# Shaping a minibinder against a sigma-70 factor

Our target was an RNA polymerase sigma-70 factor from Micromonospora, one of the proteins that help bacterial RNA polymerase recognize promoters.

Here is the target sequence: MDVAEKQFTELYERHYGDVWRYVARRVGGSDVGDVVAEVFLVAWRRLRDVPAGSALPWLYGVARLVLSNEARGQRRWQELALRAAAEPDRSVSVDHADEVVSQRDVAVAFGRLSAADQEILRLVAWERLSVAEAAVALGQSRATCAMRLMRARRRLRMQLDVVGDGVQRATRATPSMSNWGA

And here is the 67-residue starting binder: MNEKQQKVYNSMLAIIARLGRLIAIIAKELAESTSKKEKKRLAEELLRTIRKKGFVEFVAEVYAAPD

Computed backbone of the complex, before any changes:
Amino acid sequence: MDVAEKQFTELYERHYGDVWRYVARRVGGSDVGDVVAEVFLVAWRRLRDVPAGSALPWLYGVARLVLSNEARGQRRWQELALRAAAEPDRSVSVDHADEVVSQRDVAVAFGRLSAADQEILRLVAWERLSVAEAAVALGQSRATCAMRLMRARRRLRMQLDVVGDGVQRATRATPSMSNWGA
Amino acid sequence: MNEKQQKVYNSMLAIIARLGRLIAIIAKELAESTSKKEKKRLAEELLRTIRKKGFVEFVAEVYAAPD
Repeated sequence: MDVAEKQFTELYERHYGDVWRYVARRVGGSDVGDVVAEVFLVAWRRLRDVPAGSALPWLYGVARLVLSNEARGQRRWQELALRAAAEPDRSVSVDHADEVVSQRDVAVAFGRLSAADQEILRLVAWERLSVAEAAVALGQSRATCAMRLMRARRRLRMQLDVVGDGVQRATRATPSMSNWGA
Repeated sequence: MNEKQQKVYNSMLAIIARLGRLIAIIAKELAESTSKKEKKRLAEELLRTIRKKGFVEFVAEVYAAPD
């Protein structure tokens, strides 16, 4: 009974589901399985480097780098996913609400953030990482991660506050398709 | 939060509530569906709607969180 094999099996069984969900939230379809397999292949090769007590955030960091190496596909998928989130749902003839911000506006505001800002917000809100855990996942100091999280939140709020001034945009009437509008 | 920010936040809460009602409608239609083609279509719509709701919830949470 090999100690390394036992340690890896425990790591895999304990964290497979969370790593899968992390990857599935960021890519689509059949690519999830391949990415997850690569993450655990890296974990096997670097088993001695896996920090006790921080294994999951470390695995998220590996997954982030694996996805970054496939950035062409990941970025395109993320852009398609944000566009799909902005698309209207079933039409409802009533109750479209006098909302200051629409679903499309939320997706556009988030999409305007840098990839780095988007990821730190996802780690905290989707993966529910603490700042300390996010720092491990990002390979940053705790202080740097806290500062970047604060700035990413502020940038998101600014984008949404600008969108919330929708009356201001509509009043300025800057049509993208002049004269087609009836 | 000031009045403008409260309106933005409340808009996101309204979107979340509407998507929650839509999820319930689609889930009921899926449970009642007898066609394999219609089940697939409804399941895809359900998953897409759940993802939309989760995304708006995520943004609302970040928006309202204290610094």

The target's site included a loop carrying D89 and R90, a hydrophobic surface around V106, F110, L121 and W126, and a helix bearing R153, R157 and D161. The binder met it with two helices and a short tail. All structures and binding effects here were computed, and none was tested experimentally. Each mutant was built on, and compared with, the best design so far, which I'll call the baseline.

## Around the target's R90 and Q103

We began with R41→E in the binder's second helix, and versus the baseline this mutant was predicted to be by far the weaker binder. R41 had sat near the target's R90, positive beside positive, so glutamate might have offered an attraction. Yet the mutant could not be placed reliably on the target, leaving no contacts to explain the loss. Arginine stayed.

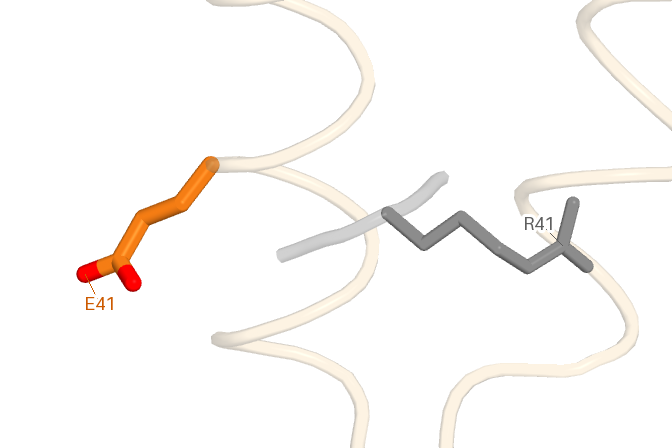
R41→E laid onto the earlier pose, with the old side chain gray and the new one orange; target residues, blue in close-ups, are too distant to appear here. Throughout, dashed lines are the polar contacts of just the one model drawn; the text counts only contacts that most of the models share.

Were the binder to take on L19→M in its first helix, the prediction was an improvement in binding. Both leucine and the more flexible methionine rested against the target's Q103. Elsewhere, binder Q5 gained a hydrogen bond to target D161, while binder R18 lost one to Q103. That exchange offered no clear explanation, but the mutant became the baseline.

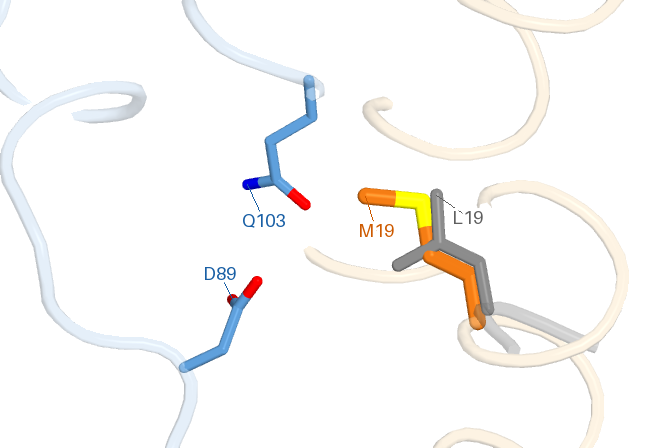
L19→M with target residues D89 and Q103.

## The hydrophobic surface and its borders

Bearing V8→L/R21→K/F55→Y, the binder was predicted to bind much less strongly. In the first helix, L8 kept valine's contact with target V101 and reached target L160, which binder M12 ceased to touch. K21 grazed target V94, where arginine had had no steady partner. In the second helix, Y55 retained target A107 and F110 but traded V106 for A81, and binder Q5's hydrogen bond also vanished. A larger side chain or an added hydroxyl may have unsettled the hydrophobic fit, though I can't single out a mutation. None was kept.

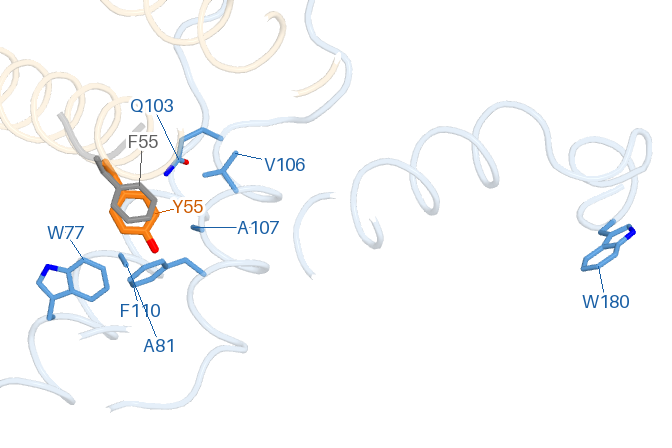
F55→Y among target residues including A81, V106, A107 and F110.

Next to the baseline, Q5→Y/K52→R/V62→L was expected to be a far weaker binder. Tyrosine at first-helix position 5 gave up the hydrogen bond to target D161. In the second helix, K52 had bonded to the backbone of target A84 and E87 and touched A85. Arginine lost those contacts, kept the salt bridge to D89 and bonded to S91. L62 touched the same target residues as valine: L121, R153 and L156. The lost hydrogen bonds were one plausible cause, and the baseline stood.

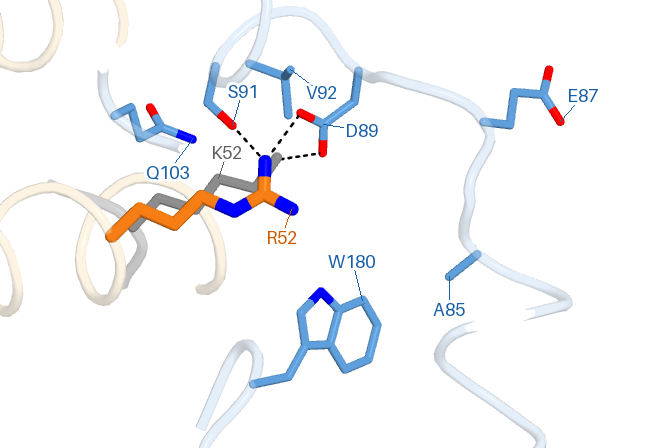
K52→R with nearby target residues including A85, E87, D89 and S91.

Introducing Q5→H/E29→W/F58→Q brought a large predicted loss of binding. In the baseline, first-helix Q5 bonded to target D161, E29 paired with target R90, and second-helix F58 lay against target F110, L121, R122, A125 and W126. The mutant had no dependable bound arrangement. Disturbing these separate regions together may have been too much, and the set was dropped.

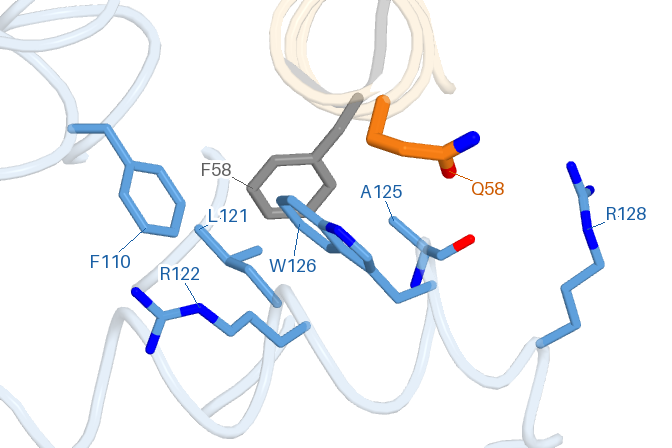
F58→Q beside target F110, L121, R122, A125, W126 and R128.

With G54→E alone, the binder's computed binding strength was about unchanged. Neither glycine nor glutamate at this second-helix position held a lasting contact with the target, which may be why the added charge mattered little. Binder L22 slipped away from target D89, and the baseline remained as it was.

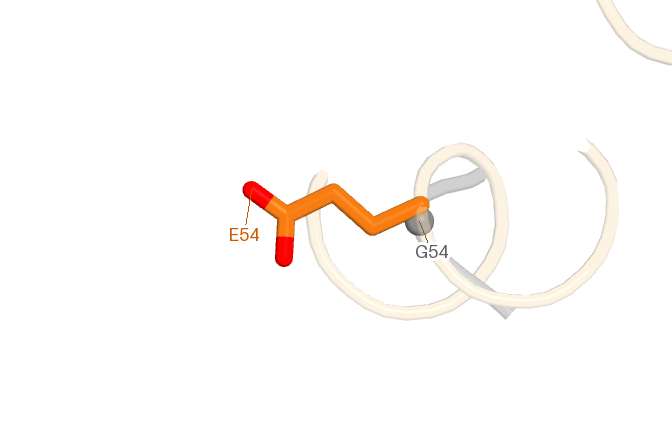
G54→E, with no target residue near enough to draw.

Versus the baseline, M19→L/G54→E/F58→G was predicted to be the stronger binder. Position 19 returned to leucine, still against target Q103. Removing the ring at 58 gave up broad hydrophobic contact, leaving glycine just brushing target A125 and W126. But E54 now made a backbone hydrogen bond with W126, and binder F55 reached that tryptophan too. Binder V62 added a backbone hydrogen bond with target R153, and binder Y63 settled against target D161.

How could a binder lose a ring and come out ahead? Perhaps the vacated space let the second helix seat differently. F58→G was never tried alone, however, so the credit belonged to the combination. All three mutations went into the new baseline.

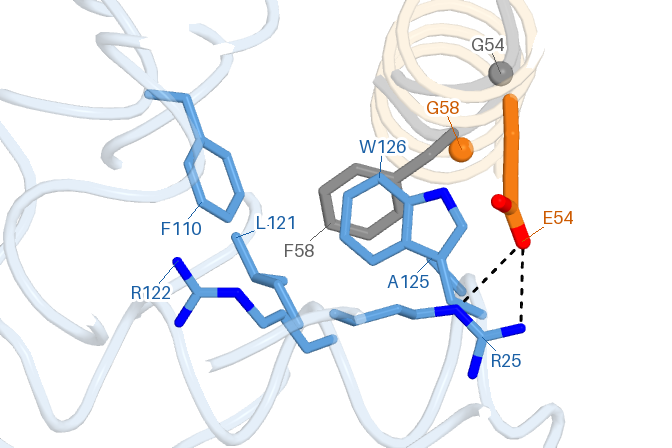
F58→G and G54→E with target residues including F110, L121, A125 and W126.

## Along the target's loop

When the binder took on L19→Y/L22→F/E45→Y, the modelled result was essentially no change in binding. In the first helix, Y19 stayed against target Q103, while F22 exchanged leucine's contacts with target D89, R90 and V92 for S91. In the second, E45's salt bridge to R90 gave way to a glancing touch from tyrosine. This edge seemed tolerant of aromatic rings, although opposing effects could have cancelled. The baseline was retained.

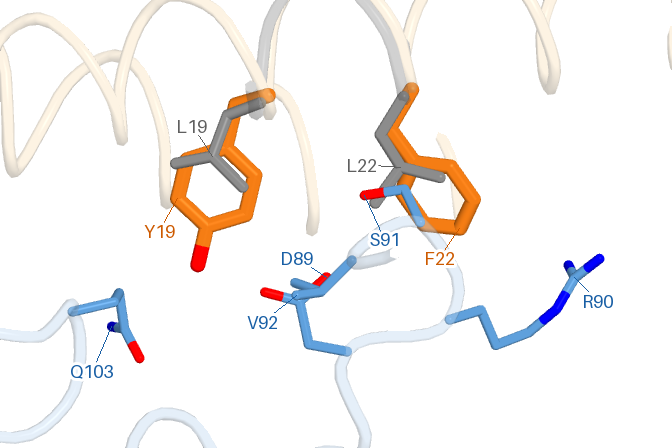
L22→F and L19→Y with target D89, R90, S91, V92 and Q103.

Carrying L42→A, the binder was expected to hold the target about as strongly as before. This second-helix leucine had only skimmed target R90, and alanine made no regular contact. Even the accompanying loss of the salt bridge between binder R18 and target E99 had no evident cost. The mutation was not adopted.

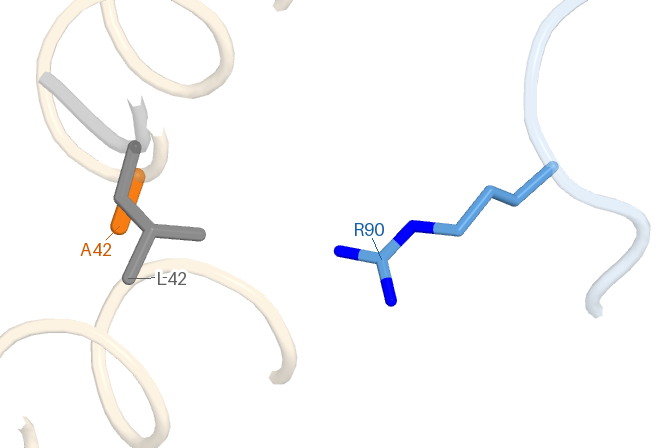
L42→A near target R90.

## The face of the binder's first helix

Compared with the baseline, K4→H was predicted to be an equally good binder. Lysine had formed a salt bridge with target D165. Histidine instead lay against D161, G164 and D165 and hydrogen-bonded to the backbone of D161. Those contacts may have compensated for the lost charge pair. Lysine stayed.

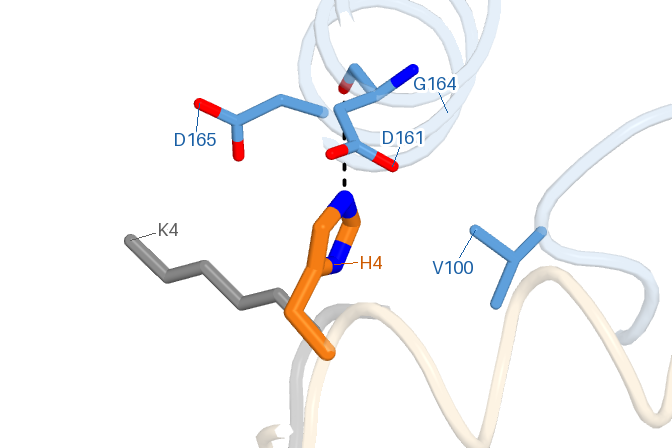
K4→H with target V100, D161, G164 and D165.

Giving the binder I15→K/R18→V/P66→I led to a computed loss of binding. I15 had rested on target S102 and Q103, whereas lysine kept Q103 and paired with D89. R18 had touched target H96 and paired with E99, while valine merely grazed V94. In the tail, proline's light contact with target R153 and R157 shrank to R157 alone, and binder L19 also lost target Q103. The new salt bridge apparently did not repay the combined losses, so none of these mutations went forward.

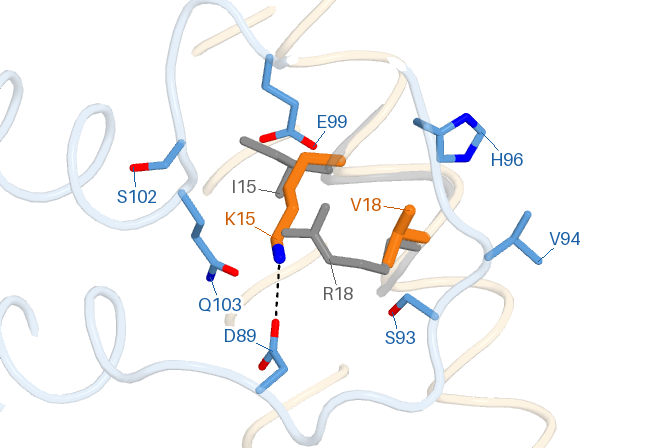
R18→V and I15→K with target residues including D89, V94, H96, E99 and Q103.

## The binder's tail and the Q103 contact

With D67→L at the tip of its tail, the binder showed much the same predicted strength. Aspartate's salt bridge to target R157 was replaced by leucine lying against R153 and R157. Arginine offers a hydrocarbon stem as well as a charge, which could accommodate either partner. The baseline kept aspartate.

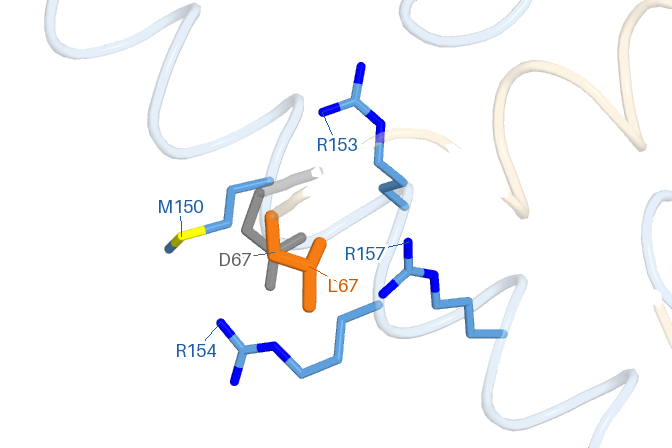
D67→L with target M150, R153, R154 and R157.

Back in the first helix, L19→G was modelled as about the baseline's equal. Glycine lost leucine's contact with target Q103, while binder A14 picked up one with target E99. Despite methionine's earlier advantage, a side chain here seemed dispensable in this baseline. Leucine remained.

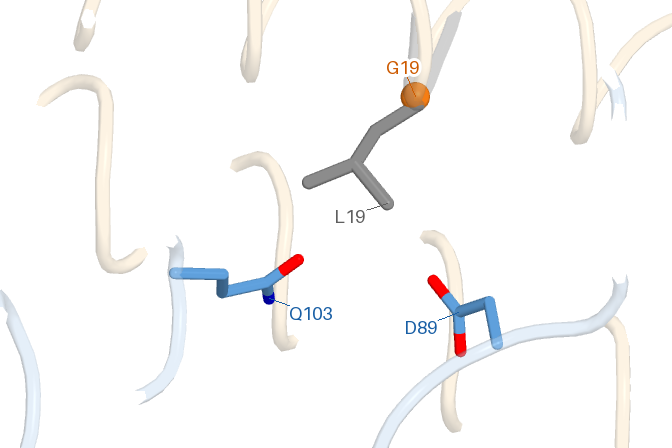
L19→G beside target D89 and Q103.

Were the tail to take on A65→G, the expected result was no real change in binding. Alanine's contact with target R153 disappeared, but the backbone hydrogen bond with target R157 survived, and binder P66 gained one with R153. Such bonds need no binder side chain, which may explain the tolerance. Alanine was retained.

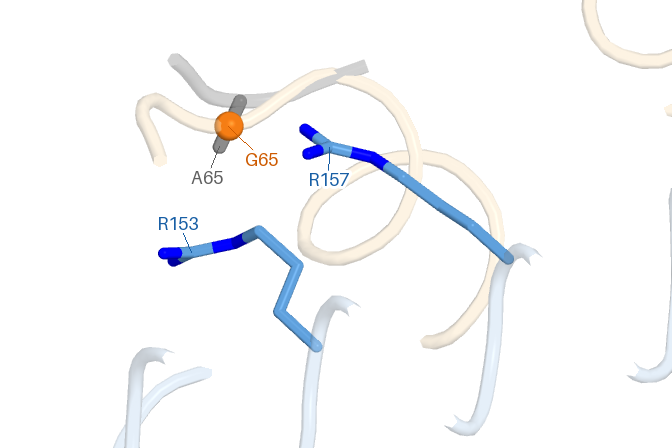
A65→G with target R153 and R157.

Bearing D67→A, the binder was predicted to bind with about unchanged strength. Alanine gave up the salt bridge to target R157 and found no steady replacement. Together with the leucine mutant, this suggested that the terminal charge pair contributed little. The baseline held.

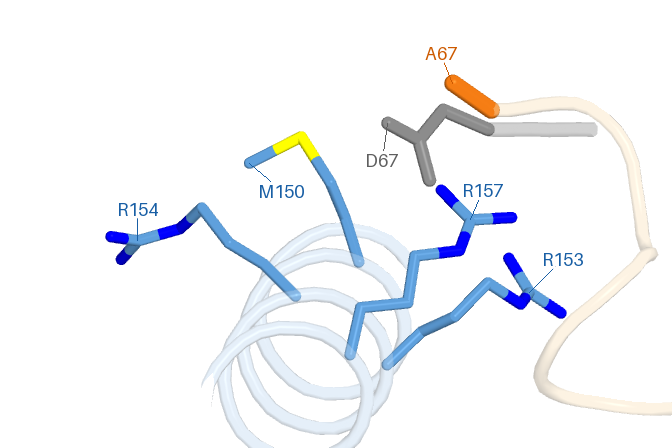
D67→A with target M150, R153, R154 and R157.

## The interface as a whole

The best design came from M19→L/G54→E/F58→G. Because position 19 had reverted, it differed from the start only by G54→E/F58→G. It was predicted to bind far better than the start, with a confidently modelled interface.

Here is its sequence: MNEKQQKVYNSMLAIIARLGRLIAIIAKELAESTSKKEKKRLAEELLRTIRKKEFVEGVAEVYAAPD

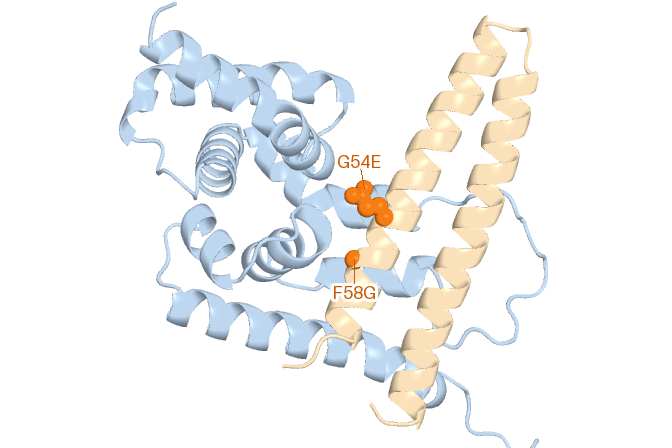
The final complex, with the target pale blue, the binder pale orange and side chains that differ from the start as orange spheres.

So what did this target want? The predictions favored a binder with hydrophobic V8, M12 and I15 along target V101 to V106, and F55, V59, V62 and Y63 across the surface formed by target F110, L121, W126, L156 and L160. Glutamate at binder position 54 together with glycine at 58 suited the region around target W126. Polar contacts framed this core, with binder Q5 and Y63 bonding to target D161, and binder K52 to the backbone of target E87. These roles were largely inferred from contacts and combined mutations.

Binder positions 4, 19, 42, 65 and 67 tolerated the single mutations tried. The predictions favored keeping binder R41 over glutamate, despite its positive neighbor. They also argued against combinations that enlarged V8 and added a hydroxyl to F55, replaced Q5 along with other interface residues, or swapped hydrophobic I15 and positive R18 for the opposite kinds of side chain.